Side-chain substitutions in a minibinder against an Acinetobacter PF13356 domain protein

Target sequence: MKRSEIKKIPLSDTALANLEPESVDYRIRDSGKLYFFVKKDGSKSWQYRSKNELGKDGYQGLGSYPNVSGQYARKKASELALKESNGEIVRFSKHYKKHIDSKKNLTFEVIINDWLETKKNTWDEETFYKAKKSIQKHVIKEFGYRECISIKKKEWFDFFQRLRTVNKINNQVDKLISYCTNAYDLANDVC

Starting design: MIDFDEIIKLIKKSPDDEKADKLLELILSSDGSQSDFFKALIVYFNISDSTSTDNKDILDRIDDD

In silico complex, binder last:
Amino acid sequence: MKRSEIKKIPLSDTALANLEPESVDYRIRDSGKLYFFVKKDGSKSWQYRSKNELGKDGYQGLGSYPNVSGQYARKKASELALKESNGEIVRFSKHYKKHIDSKKNLTFEVIINDWLETKKNTWDEETFYKAKKSIQKHVIKEFGYRECISIKKKEWFDFFQRLRTVNKINNQVDKLISYCTNAYDLANDVC
Amino acid sequence: MIDFDEIIKLIKKSPDDEKADKLLELILSSDGSQSDFFKALIVYFNISDSTSTDNKDILDRIDDD
């Protein structure tokens, strides 16, 4: 069956089975944003057309035919269409995926500096500077290179207890713990 | 999940050093959020400081306002 012989959508099971490869890859719209993709090697698959987070049109695979039936592909496409109607992005760029992967290895230095940036324009300059210097001197020096999820509660306890008993800076320790609390709250979805 | 408000109440009710240390072990072994751990840690350190200092003198010096 040639693609020029398709008279109606959604594509019938007979059309899906009998669509022939051509000299170039081609897509036929099945329904809404769901497409049937026929490669020149004869392989067949389902694709969903969407805009990514950058506003660029593209396709995401929903599975190979016949492993994924037309009924199942249409069900999946309806789910994606509902998400898009609610404003949800359903396809992400390669750049976005690389950015998210880099956030999975977040160090404590990254998350505490991210939190400090939220205070840079809301705190007075002297308060911000003192907090930044205290964090750098004590907490970043000890844990700055550590992945935020790798630092155990016992390590935090022992560290702050040393600051209290050796350096005898109890008031500063209370502030440092508060800063760490806020940093982990801000990074809650990653750490 | 451990209720840190309940732990804090137990620490305050039992100012004994041995009971405070046992409650610290519960805080350290908890699977609560890191934020909840830090909040509990502040309370534990404040109780420890009060136990090693004369709590009566400190409380008498605190202004109600």

The starting design, a 65-residue helical minibinder, lay against a mostly helical face of the target. The binder's helix 3 set Phe38, Leu41, Ile42 and Phe45 against a hydrophobic patch around target Trp156, Phe157, Phe160 and Ile177. Binder Ser35 and Asp49 added polar links, while Leu24 and Leu28 reached in from helix 2.

All structures and binding effects here were computed, and none was measured. Each candidate was compared with the parent, the best design up to that point.

Candidate 1. Thr53Ala changed a binder loop residue that had no lasting contact with the target. The candidate scored level with the parent and was not kept. Alanine made no contact either, so the lost hydroxyl probably mattered little to the interface.

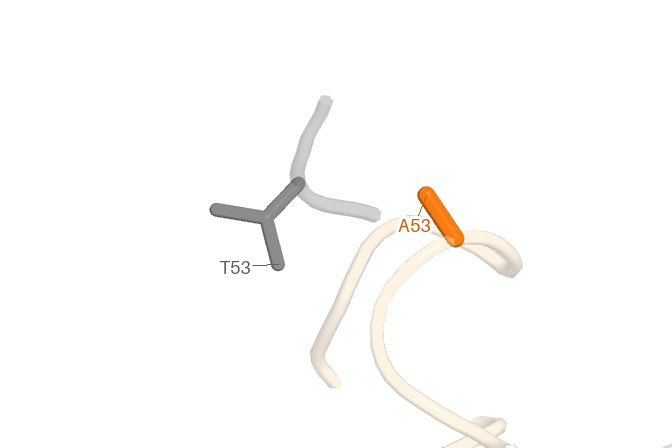
Thr53Ala, with the old binder overlaid on the new pose and no target residue near enough to draw; close-ups show old side chains in gray, new ones in orange and target residues in blue. Throughout, dashed lines are the polar contacts of just the one model drawn; the text follows the consensus of the predictions, so the two can differ.

Candidate 2. Ser35Leu replaced a helix 3 serine that hydrogen-bonded to target Asp185. This was a far poorer predicted binder and could not be placed reliably on the target. Leucine's side chain cannot donate a hydrogen bond, and its bulk may have been hard to fit beside the carboxylate.

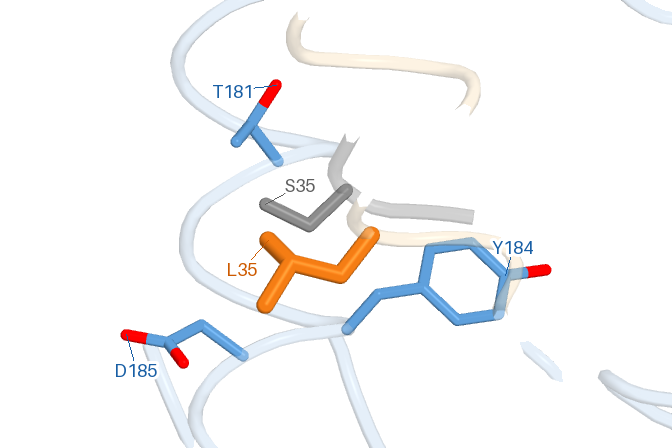
Ser35Leu near target Thr181, Tyr184 and Asp185.

Candidate 3. Ile11Leu/Phe38Leu/Ile42Lys combined a change in helix 1, away from the target, with two in helix 3. Phe38 had touched target Trp156, Phe160, Ile177, Cys180, Thr181 and Tyr184, and Ile42 had touched Ile177. The calculation favored this candidate, which became the parent.

Leu11 remained out of contact, and Leu38 kept Trp156, Cys180, Thr181 and Tyr184. Lys42 still lay against Ile177 but added a salt bridge to target Asp174 and a hydrogen bond to Ser178. Elsewhere, binder Gln34 bonded to the backbone of target Ile151 and binder Lys39 paired with Asp185, although a few other contacts lapsed. Lysine's hydrocarbon stem and charged tip plausibly suited the border of the hydrophobic patch, but no substitution was tested alone.

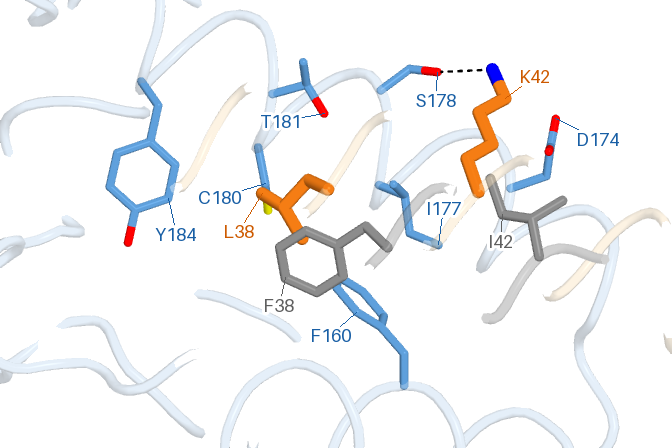
Phe38Leu and Ile42Lys among target Phe160, Asp174, Ile177, Ser178, Cys180, Thr181 and Tyr184.

Candidate 4. Leu28Ile/Asn46Val/Ser48Tyr altered a leucine resting against target Lys153, Lys154 and Phe157, along with helix 3 residues that only grazed Asp174 and Arg164, respectively. It scored below the parent. Ile28 retained only Phe157, while Val46 and Tyr48 stayed marginal. Target Asp174 now paired with binder Arg61 instead of Lys42. Either the lost packing or the exchanged salt bridge could have contributed.

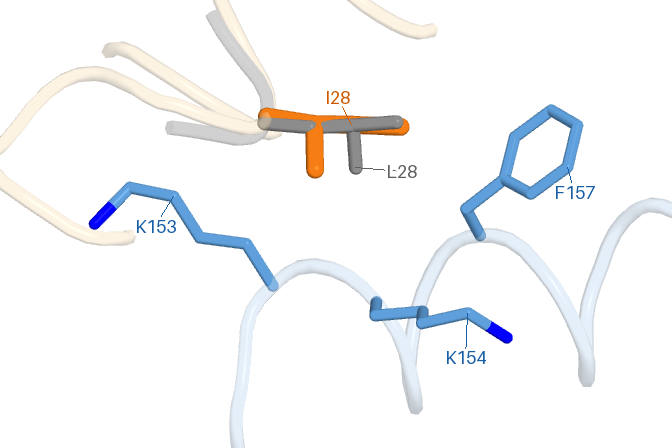
Leu28Ile beside target Lys153, Lys154 and Phe157.

Candidate 5. Leu38Ile/Lys39Glu/Phe45Lys changed three interface residues of helix 3. Leu38 had occupied the site by target Trp156 and Tyr184, Lys39 had met Thr181 and Asp185, and Phe45 had covered Phe157, Phe160, Gln161, Arg164 and Ile177. The calculation strongly disfavored the candidate and gave no dependable binding arrangement. Glu39 may have repelled Asp185, Lys45 may have brought charge into the hydrophobic patch, and Ile38 may have fitted less well. These effects could not be separated.

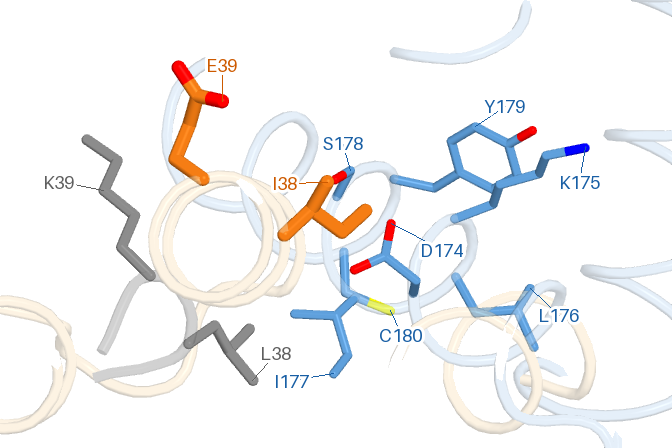
Leu38Ile and Lys39Glu, overlaid on the parent's pose, with target residues Asp174 through Cys180.

Candidate 6. Leu28Tyr/Asp60Leu/Arg61Ile put an aromatic ring in place of the leucine touching target Lys153, Lys154 and Phe157, and replaced two charged residues without stable target contacts. The result was a poorer predicted binder. The binder shifted, Tyr28 touched only Lys154, and positions 60 and 61 stayed clear of the target. The ring may have been a poor fit, though the other substitutions could share responsibility.

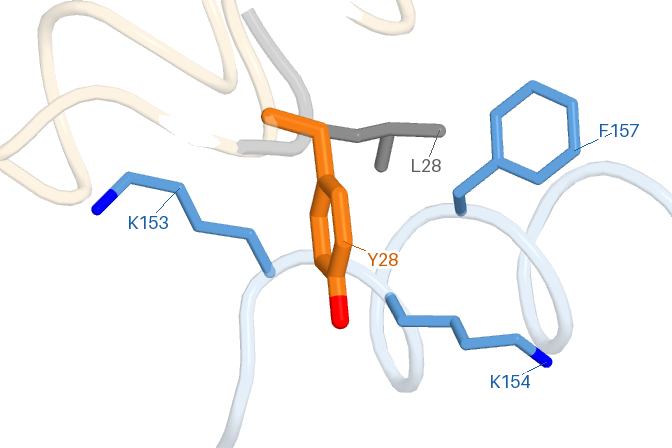
Leu28Tyr with target Lys153, Lys154 and Phe157.

Candidate 7. Ser48Gln lengthened a helix 3 side chain that just brushed target Arg164. The calculation had no real preference, and the parent was retained. Glutamine likewise only skimmed Arg164, so the extra reach apparently found no useful partner.

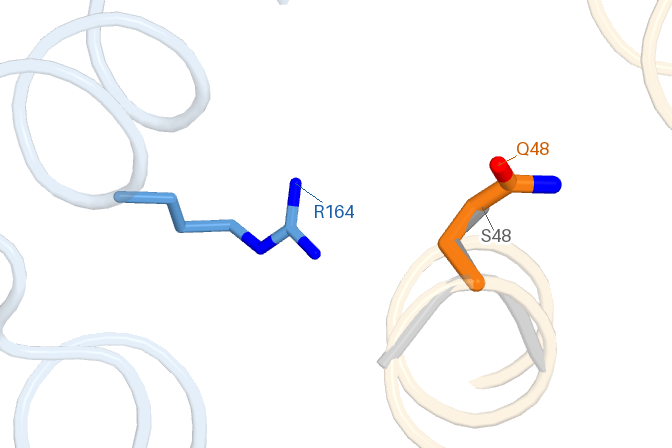
Ser48Gln near target Arg164.

Candidate 8. Ile62Gln made a residue in the binder's terminal loop polar; the isoleucine had no persistent target contact. The candidate scored about the same as the parent and was set aside. Gln62 also stayed off the target, consistent with a position outside the interface.

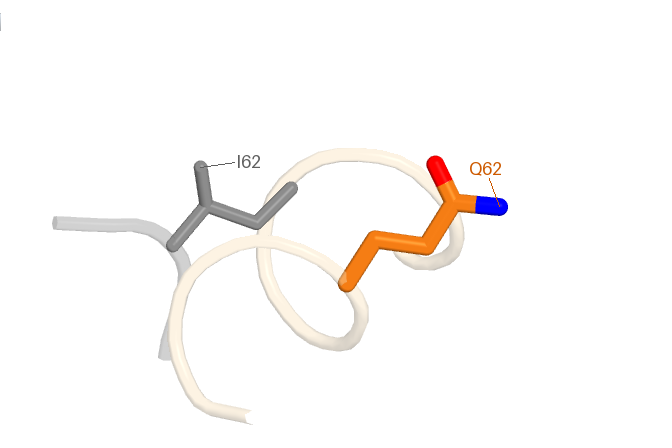
Ile62Gln, with the old binder overlaid on the new pose and no target residue close enough to show.

Candidate 9. Leu24Phe enlarged a helix 2 residue lying against target Phe157. It was disfavored by the calculation. Phe24 still touched Phe157, and binder Leu41 gained contact with Ile177, but binder Leu28 lost Phe157 and Lys42 lost Ile177. The larger ring seems to have disturbed its neighbors' packing without reaching a new partner itself.

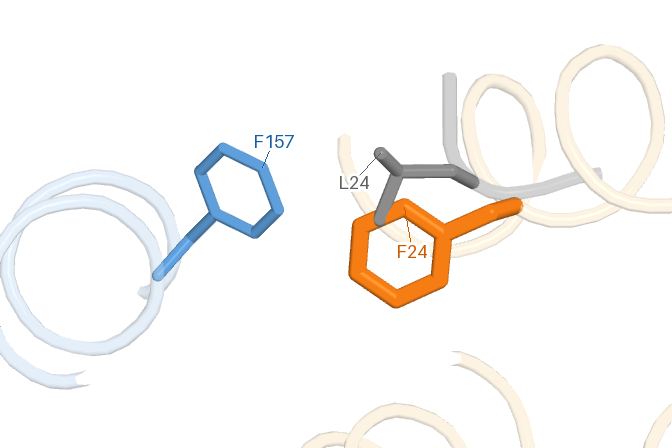
Leu24Phe against target Phe157.

Candidate 10. Leu28Glu introduced a negative charge where leucine had contacted target Lys153, Lys154 and Phe157. The candidate scored below the parent. Glu28 made only glancing contact with the lysines, formed no salt bridge and left Phe157. The binder moved, bringing its Leu41 to target Ile177 and its Phe45 to Val173. Together with the isoleucine and tyrosine variants, this suggested that leucine's nonpolar shape suited the lysine stems and the aromatic ring beside them.

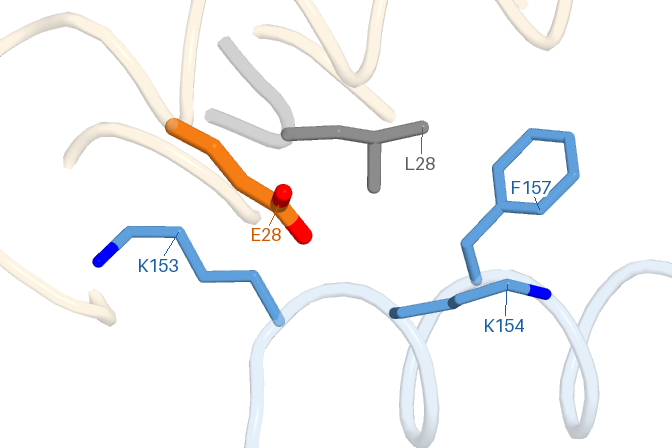
Leu28Glu beside target Lys153, Lys154 and Phe157.

Candidate 11. Leu24Ala/Ser35Ala/Phe45Ser shrank three side chains. Leu24 had touched target Phe157, Ser35 had bonded to Asp185, and Phe45 had spanned the surface from Phe157 to Arg164 and Ile177. This was a poorer predicted binder. Ala24 still reached Phe157, but Ala35 lost the hydrogen bond. Ser45 bonded to target Gln161 and, through backbone, to Arg164, while giving up Phe157, Phe160 and Ile177. Binder Leu41 and Tyr44 picked up Phe160 and Phe157, respectively. The new contacts apparently did not offset the losses, whose individual costs remained unknown.

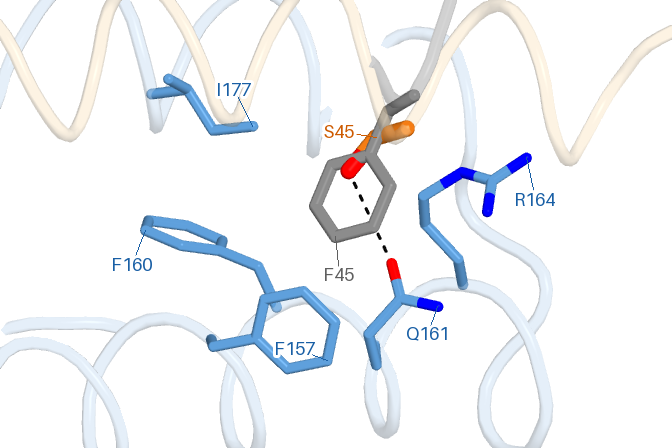
Phe45Ser with target Phe157, Phe160, Gln161, Arg164 and Ile177.

Candidate 12. Ser30Asn changed a loop residue in light contact with target Lys153. It was neither a better nor a poorer predicted binder, and the parent stayed. Asn30 remained peripheral. Binder Phe4 took over from Leu28 against Lys153, and binder Phe37 touched Trp156, changes that may have roughly balanced.

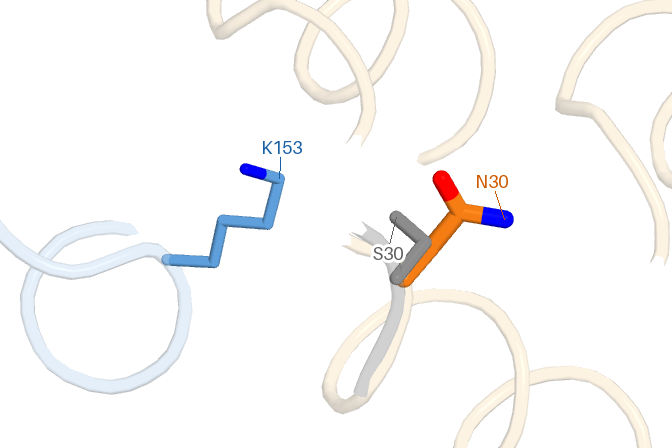
Ser30Asn near target Lys153.

Candidate 13. Ser33Met placed a long, flexible side chain in the loop before helix 3, where serine had scarcely reached target Lys153. The candidate scored above the parent and took its place. Met33 settled against target Asn188, and its length probably extended the packed surface at this edge of the site.

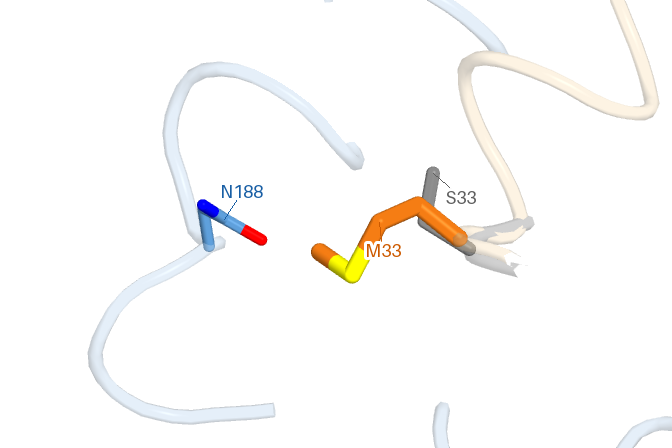
Ser33Met with target Asn188.

Candidate 14. Ile2Pro/Ser14Val/Lys39Arg changed two loop residues that did not engage the target, plus a lysine that in this parent touched target Thr181. The calculation disfavored it. Pro2 and Val14 remained out of contact, while Arg39 kept Thr181 and formed a salt bridge with Asp185. Binder Tyr44 gained Phe157, but Leu28 lost Lys153 and Phe157, and Met33 lost Asn188. The lost packing may have outweighed the gains, although the contacts did not reveal which substitution caused it.

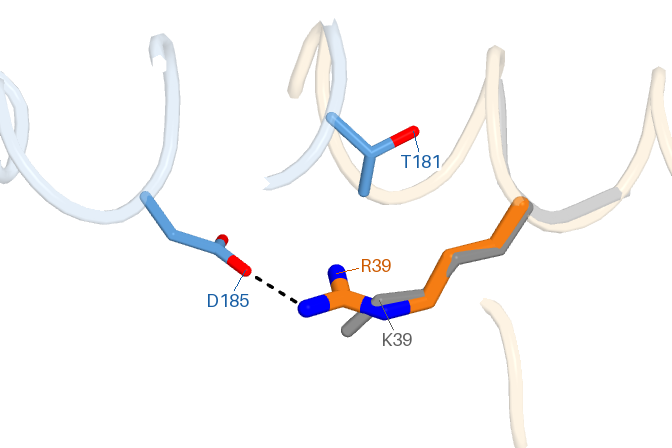
Lys39Arg with target Thr181 and Asp185.

Candidate 15. Gln34Met replaced a helix 3 glutamine that hydrogen-bonded to the backbone of target Ile151 and leaned on Tyr184. It scored below the parent. Met34 touched Lys152, Lys153, Trp156 and Tyr184 but lacked the hydrogen bond. Broader nonpolar contact seemingly could not replace that specific polar link.

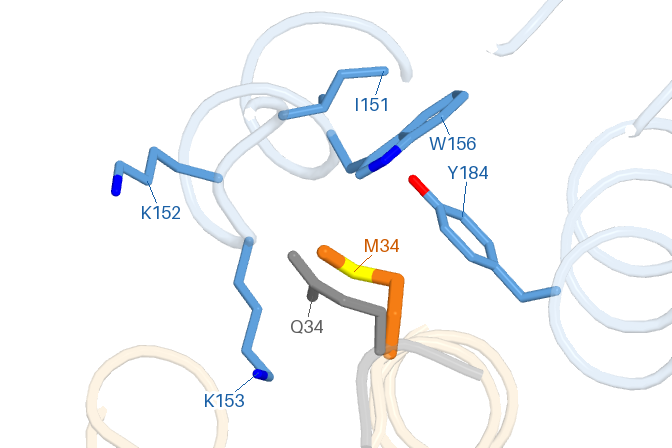
Gln34Met, with the old binder overlaid on the new pose, among target Ile151, Lys152, Lys153, Trp156 and Tyr184.

Candidate 13 was the best design overall, carrying Ile11Leu/Ser33Met/Phe38Leu/Ile42Lys. It was a far better predicted binder than the starting design, and its interface was modelled with confidence.

Final design: MIDFDEIIKLLKKSPDDEKADKLLELILSSDGMQSDFLKALKVYFNISDSTSTDNKDILDRIDDD

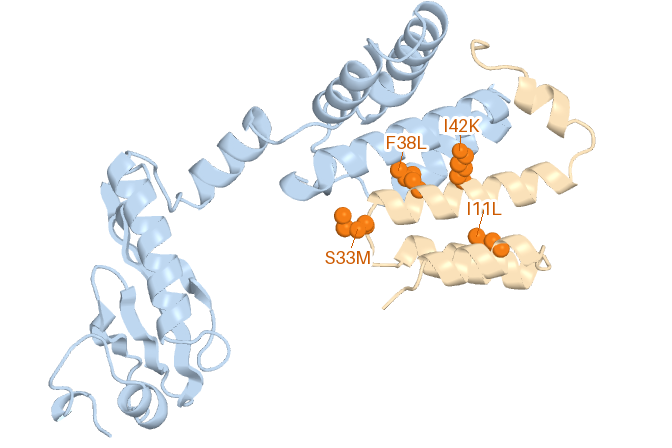
The final complex, with the target in pale blue, the binder in pale orange and the side chains that differ from the start as orange spheres.

For this target, the predictions favor a hydrophobic center with well-placed polar groups around it. Binder Leu38, Leu41 and Phe45 covered the patch formed by target Trp156, Phe157, Phe160 and Ile177, with Leu24 and Leu28 closing in on Phe157. At the rim, the calculations favor Gln34 for the target's Ile151 backbone, a small hydrogen-bond donor at 35 for Asp185, and a long nonpolar residue at 33 for Asn188. Lys42, beside target Asp174 and Ser178, was favored as part of a combination, while binder Asp49, paired with Arg164, was never varied.

The predictions argue against greater bulk at binder position 24, glutamate at 28, leucine at 35 and loss of the amide at 34. Less certainly, because they came in combinations, they also discourage isoleucine or tyrosine at 28, an acid at 39 and polar replacements for Phe45. Single substitutions at 30, 48, 53 and 62 made little predicted difference.